# Fitting a minibinder to a peptidase A2 domain

An exposed β-strand poses a double chemical problem: its backbone needs hydrogen-bond partners, while the nonpolar and charged side chains around it need compatible neighbors. A 72-residue minibinder faced such a site on a peptidase A2 domain-containing protein from Acidobacteriota. All structures and binding outcomes here were predicted, with no experimental affinity measurements behind them.

Target sequence: MPKLSFRVEYKYKDEFGILLPVALRCADRETGFFARVDTGASFCIFQRLHAETVGIAVESGAPMRISTVTGGFLAFAHRVALGVLGIEVEATVYFAEDPAMPRDVLGQTGWLDRMRFGLVDHDRDLYLSHYDDPAEEEYYPLDSR

Starting binder: MRRVVVRRLELWKRYDDLSEEVREYHGEGDLRSFARRRDEETGEEYFYTFYVRDGALYIYRARLEDVEFERR

Predicted starting complex, target first:
Amino acid sequence: MPKLSFRVEYKYKDEFGILLPVALRCADRETGFFARVDTGASFCIFQRLHAETVGIAVESGAPMRISTVTGGFLAFAHRVALGVLGIEVEATVYFAEDPAMPRDVLGQTGWLDRMRFGLVDHDRDLYLSHYDDPAEEEYYPLDSR
Amino acid sequence: MRRVVVRRLELWKRYDDLSEEVREYHGEGDLRSFARRRDEETGEEYFYTFYVRDGALYIYRARLEDVEFERR
Repeated sequence: MPKLSFRVEYKYKDEFGILLPVALRCADRETGFFARVDTGASFCIFQRLHAETVGIAVESGAPMRISTVTGGFLAFAHRVALGVLGIEVEATVYFAEDPAMPRDVLGQTGWLDRMRFGLVDHDRDLYLSHYDDPAEEEYYPLDSR
Repeated sequence: MRRVVVRRLELWKRYDDLSEEVREYHGEGDLRSFARRRDEETGEEYFYTFYVRDGALYIYRARLEDVEFERR
């Protein structure tokens, strides 16, 4: 029988989304905020304020135009450490140029692609591990080839 | 660490064009919103597990009756 293993169990409260506490670190500085798990987001995208709080010069990163359903906005790439529920990754994330851009999202590249997830939404239970955490007997029908 | 034993895990959905462009979506691509709608429509409760590999999102599911959550 397939067995999955998860390091973290988290009961979320937001009725309309999964908000997780994020510790963002660059060098010796850290800031904390809640970010939404967004399986439709290509990258992790965070508010400008968080970058400035940890001493990142936002425009010194590589620029990227982020497309949204309402248009788009300019963002800049930076290498940071993210801690989420005790799981640590180092990733390239994007900070918005516009200080009024209000969203913090954990996206596909840099975060979701490093994680194993389990979800029972009826009970608002999230199960989480780093992809490289030891697994006893995982089975994903697609990847068996 | 929580162990989960799954008798029947199936590939439910695959999205293999996730980053045609750099995008941010809210609501529509949220797995939680999609999962909740299906559970309510069918009257069944599911355990979902997913990962991203090679630019594709793979979503697996099992009926909760086929899942055992073991103690640590």

Each step mutated the parent sequence, meaning the best binder so far. Residues belong to the binder unless labeled as the target's.

## The central strand

The first step, V52I+R53E, altered the third strand, where V52 lay against target L112 and D113 and R53 had no steady partner. Predicted binding was greatly reduced, and the model could not place the variant with confidence. Either the added methyl group or the charge reversal could have been responsible.

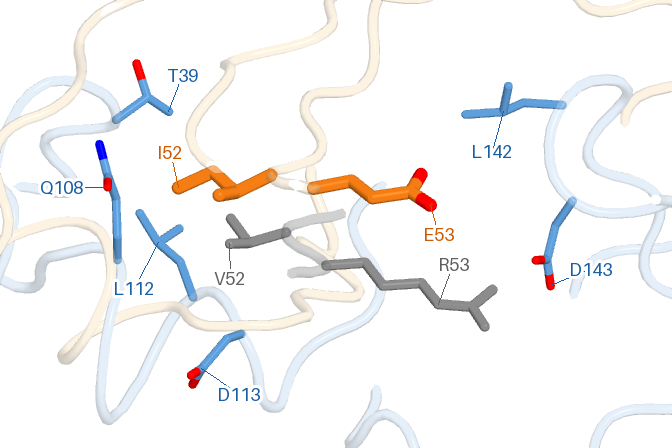
V52I+R53E overlaid on the parent's pose near target L112 and D113, with old side chains gray, new ones orange and target residues blue. These views use one predicted model apiece and draw its polar contacts as dashes; a bond that most other predictions lack is treated as absent in the text.

In Y48L+F50W, Y48 had paired its backbone with target L119, and F50 had touched target F117. The calculation strongly disfavored the pair and gave no reliable pose. Leucine can make the same backbone bonds as tyrosine, so the trouble probably lay in side-chain fit, perhaps tryptophan's larger ring.

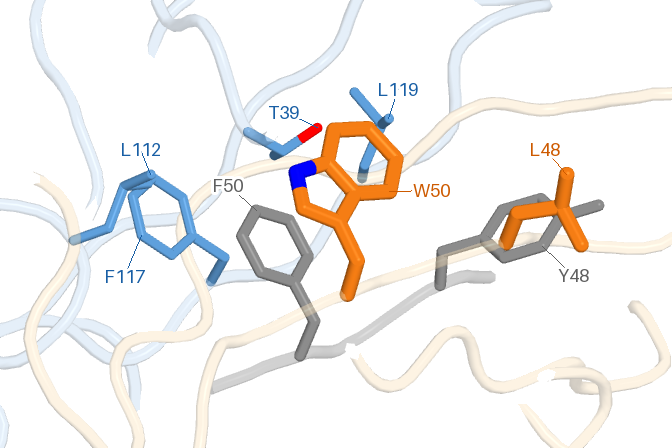
Y48L+F50W overlaid on the parent's pose beside target F117 and L119.

F47K+F50I replaced F50 again, along with F47, which rested among target L4, F6, G118 and V120. This variant was far less likely to bind, by the model, and had no dependable placement. Burying lysine's charge in that nonpolar patch would plausibly be costly, though the loss of the F50 ring may also have mattered.

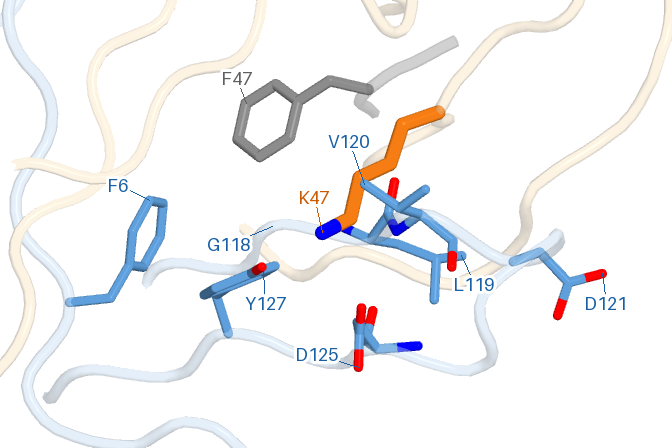
F47K overlaid on the parent's pose near target F6, G118 and V120.

## The N-terminal strand and the helices

R3H+S33F changed R3, which formed a salt bridge with target E136, and S33, a second-helix residue without lasting target contact. The result was far inferior by the score, with an uncertain pose. Mostly neutral histidine would be a weak substitute in a salt bridge, and phenylalanine may have crowded a space suited to serine.

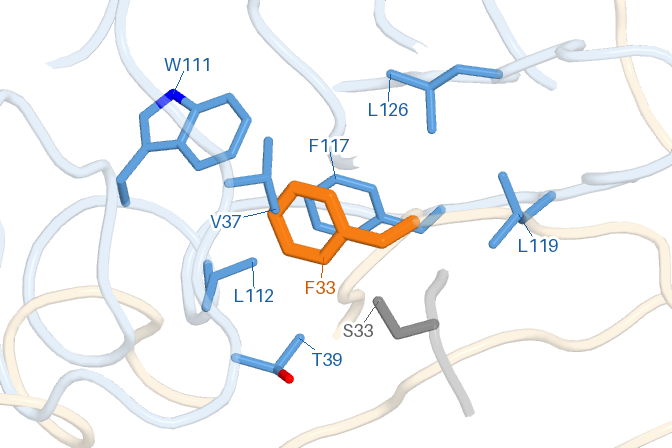
S33F overlaid on the parent's pose near target V37, F117 and L119.

Next came R2S+E70Y. R2 paired with the backbone of target F6, formed a salt bridge with target E9 and leaned on target Y127; E70 only grazed target K3. The mutations were expected to hurt badly, and no convincing complex emerged. Serine may have offered the Y127 ring too little surface, although E70Y could equally have been at fault.

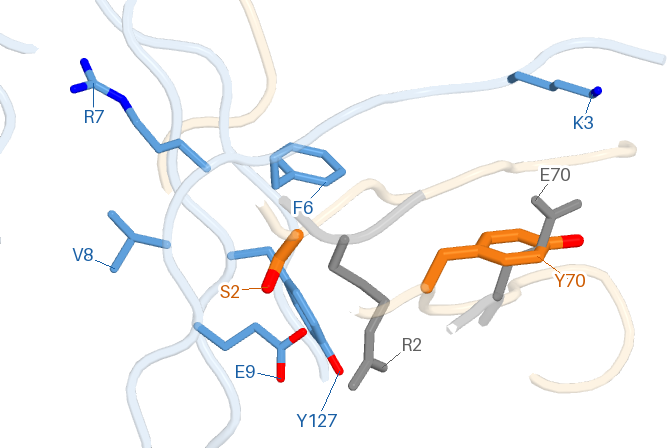
R2S+E70Y overlaid on the parent's pose near target K3, F6, E9 and Y127.

R3Y+V22A revisited the partner of target E136 and shortened V22, a first-helix residue that brushed target S42, I66 and S67. Predicted binding fell sharply, leaving the pose unresolved. Both replacements of R3 removed its charge, suggesting that the salt bridge mattered, but neither was tested alone.

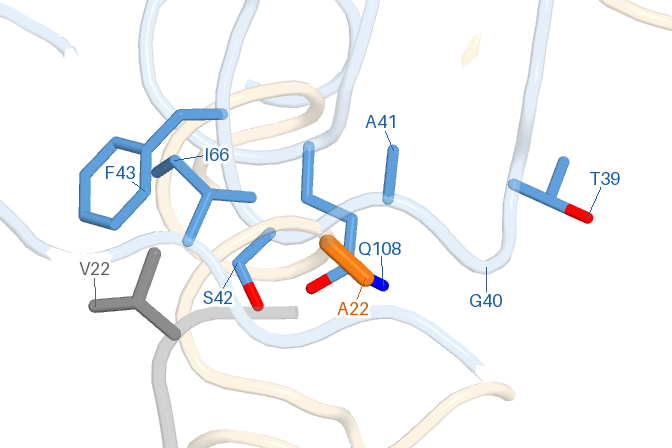
V22A overlaid on the parent's pose near target S42 and I66.

In L18H+T49F, L18 had touched target Q108, while T49 had contacted target L4 and hydrogen-bonded to target Y140 and the backbone of target F117. The calculation heavily disfavored this variant and found no trustworthy arrangement. Phenylalanine lacks threonine's hydroxyl and is much bulkier, so it may have disturbed this junction.

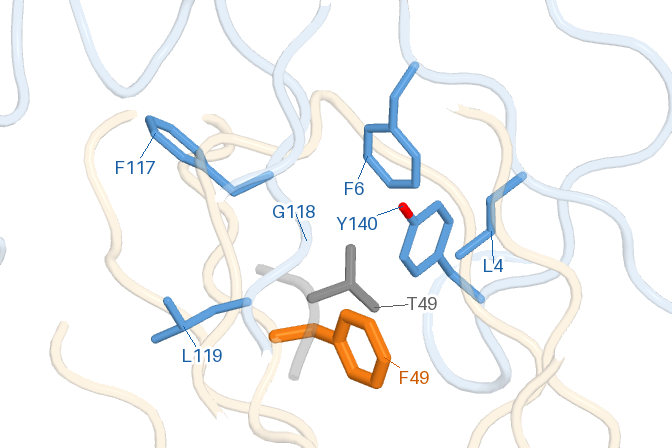
T49F overlaid on the parent's pose among target L4, F117 and Y140.

S33G+E45L removed the S33 side chain and replaced E45, a loop residue lying against target H122. By the model, binding became much less likely, and the pose was unreliable. The contacts did not explain why, although glycine often destabilizes helices.

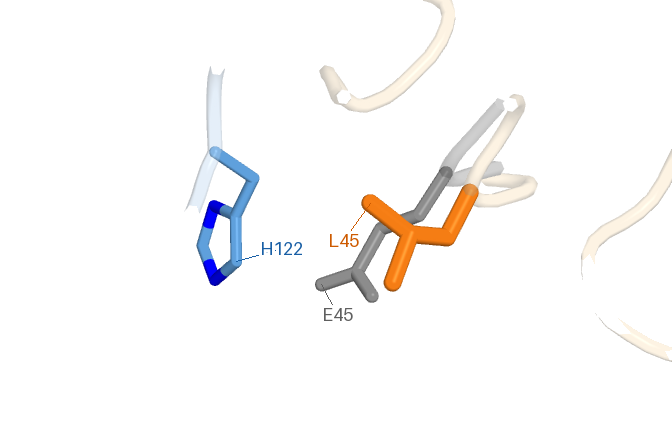
E45L overlaid on the parent's pose beside target H122.

## Charged side chains and their neighbors

R2V+E45V replaced the arginine that reached target F6, E9 and Y127 and the glutamate beside target H122. Predicted binding improved, and this became the parent sequence. V2 kept the backbone pairing and the Y127 contact, while V45 still touched H122. R71 took over the salt bridge to target E9, L9 moved from target Y140 to P2, and Y51 gained target Y131.

Neither original charge was therefore essential. Valine favors β-strands and offers more nonpolar surface than serine, which may have suited position 2, but the two mutations could not be separated.

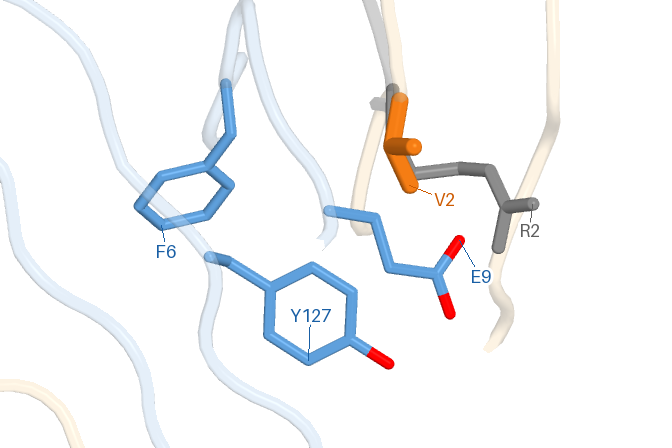
R2V with target F6, E9 and Y127.

T49I+R71Y changed T49, which bonded to the target F117 backbone and touched target Y140, and R71, now paired with target E9. The variant was much inferior by the score and could not be positioned reliably. Isoleucine, like phenylalanine earlier, removed the hydroxyl at position 49, but the loss of arginine's charge was another possible cause.

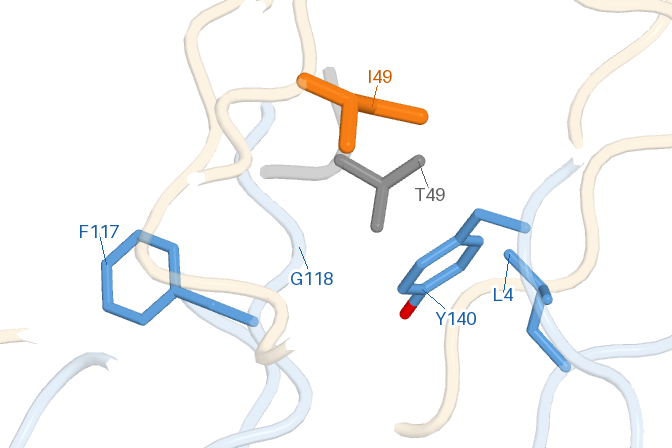
T49I overlaid on the parent's pose near target F117 and Y140.

R32E+F50Y followed. R32, in the second helix, touched target Y12, G17 and I18 and formed salt bridges with target D14 and D121. F50 paired with the target F117 backbone and contacted target F117 and L119. The calculation disfavored the change, and the pose shifted.

E32 found a salt bridge with target R36 but lost Y12 and both aspartates, which probably repelled it. Y50 touched target L112 and F117 but lost L119 and the backbone bond.

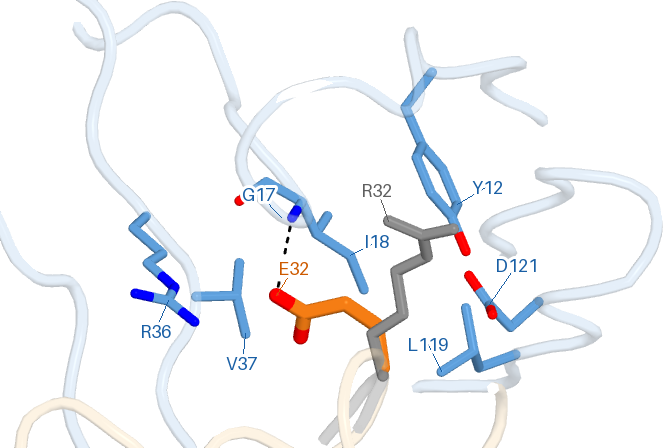
R32E with target Y12, G17, I18, R36 and D121.

## Nonpolar contacts across the interface

V6M+E21F altered V6, which paired with and touched target P2, and E21, a first-helix residue with no stable partner. The pair was expected to help and was carried forward. M6 kept its P2 interactions and reached target L4, while F21 settled against target T39. The added nonpolar contact, from either or both, probably outweighed small losses elsewhere, including that between V52 and target L112.

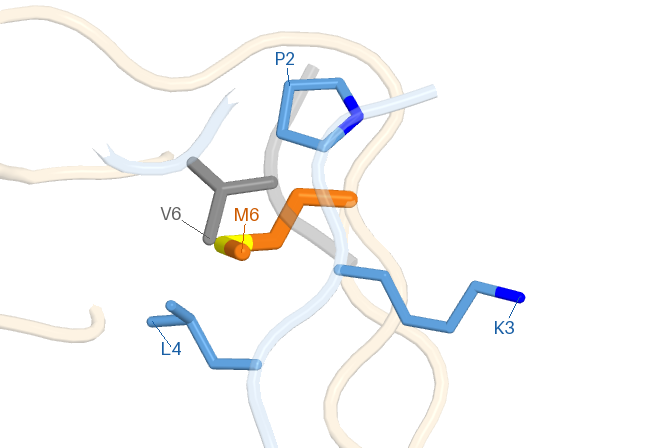
V6M with target P2, K3 and L4.

F50Y+L64F changed F50, still against target F117 and L119, and L64, a loop residue on target V120. Predicted binding was reduced. F64 retained V120, and Y50 kept its F117 interactions but again lost L119. That repeated loss suggested that tyrosine's hydroxyl fitted poorly in this nonpolar spot, although F50Y was never tested alone.

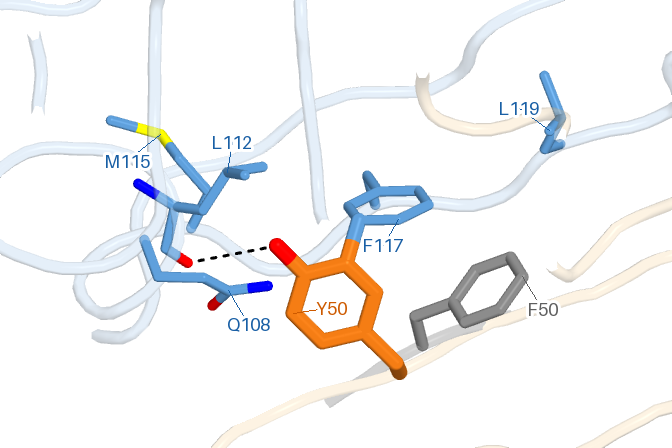
F50Y with target L112, F117 and L119.

R14K+V52I replaced R14, a second-strand residue with no consistent target contact, and V52, which now touched only target D113. This variant was superior by the score and became the parent sequence. K14 remained unengaged, whereas I52 reached both target L112 and D113. R53 also gained target Y131, and L9 gained target P141.

Isoleucine's extra carbon plausibly closed a small gap. Its acceptance here pointed to R53E, or the different background, as the problem in the first step.

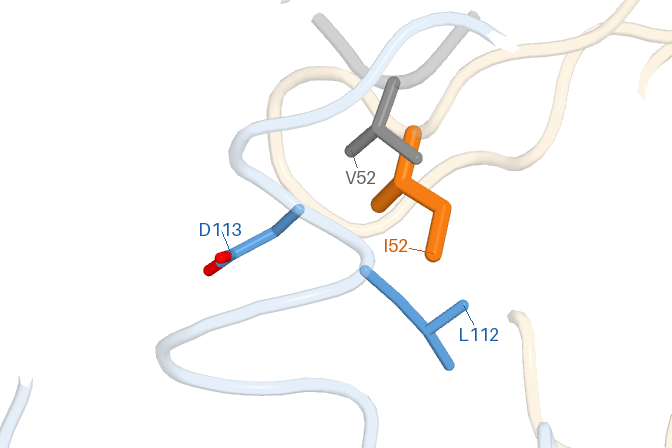
V52I with target L112 and D113.

In E28L+R53A, the loop residue E28 had touched target F16, and R53 had lain against target Y131. The model judged the variant less likely to bind. L28 held no steady contact, A53 only skimmed Y131, and hydrogen bonds from D30 to target T39 and from T49 to target Y140 disappeared. Arginine may have suited the Y131 ring better than either alanine or glutamate, though E28L could also explain the decline.

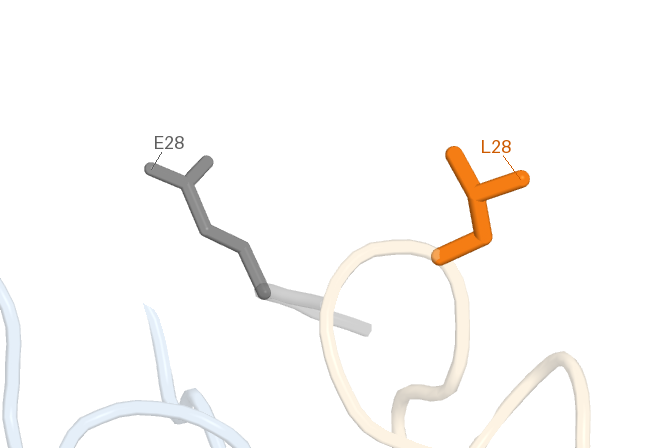
E28L with the parent overlaid on the new pose and no target residue near enough to draw.

L9F+F47I changed L9, a loop residue between target P2 and P141, and F47, which met target F6, G118, V120 and Y127. These mutations were expected to hurt severely, and no credible pose resulted. Isoleucine preserved hydrophobicity at position 47 but not the flat ring, so shape may have mattered; alternatively, F9 may have been too large.

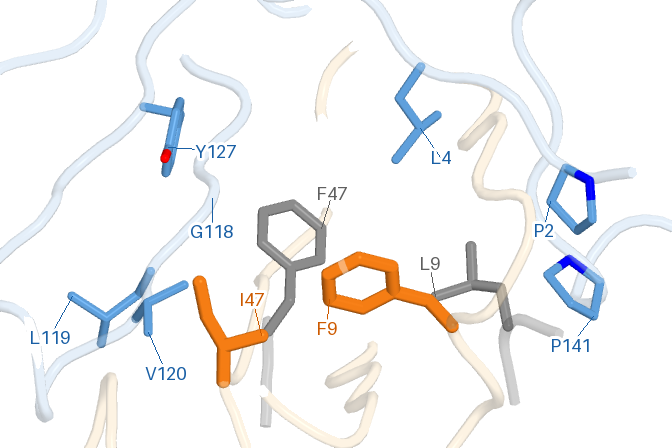
L9F+F47I overlaid on the parent's pose near target P2, V120, Y127 and P141.

## What this surface asks of a binder

The best design carried R2V+V6M+R14K+E21F+E45V+V52I. Its predicted binding was far better than that of the starting binder, and its interface was modeled with confidence.

Final binder: MVRVVMRRLELWKKYDDLSEFVREYHGEGDLRSFARRRDEETGEVYFYTFYIRDGALYIYRARLEDVEFERR

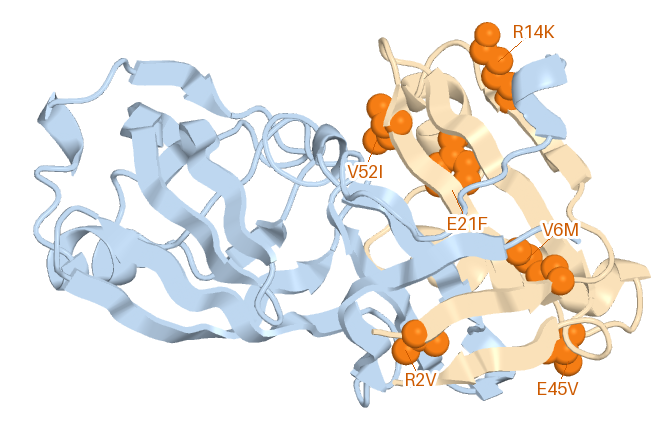
The final complex, with the target pale blue, the binder pale orange and the mutated side chains as orange spheres.

The predictions favored backbone pairing along two target segments: V2, V4 and M6 against target F6, L4 and P2, and Y48 and F50 against target L119 and F117. Around these, they favored phenylalanine at 47 and 50, a small hydroxyl-bearing residue at 49, and nonpolar side chains at 2, 6, 21, 45 and 52. Arginines served best at 3, 32 and 71, facing target E136, D121 and E9, and at 53, beside target Y131.

The calculations argued against charge in the nonpolar patch around position 47, acid at 32, other shapes at 50, glycine or bulk at 33, and larger hydrophobic residues at 49. Because every step changed two residues, each of these preferences remains an inference.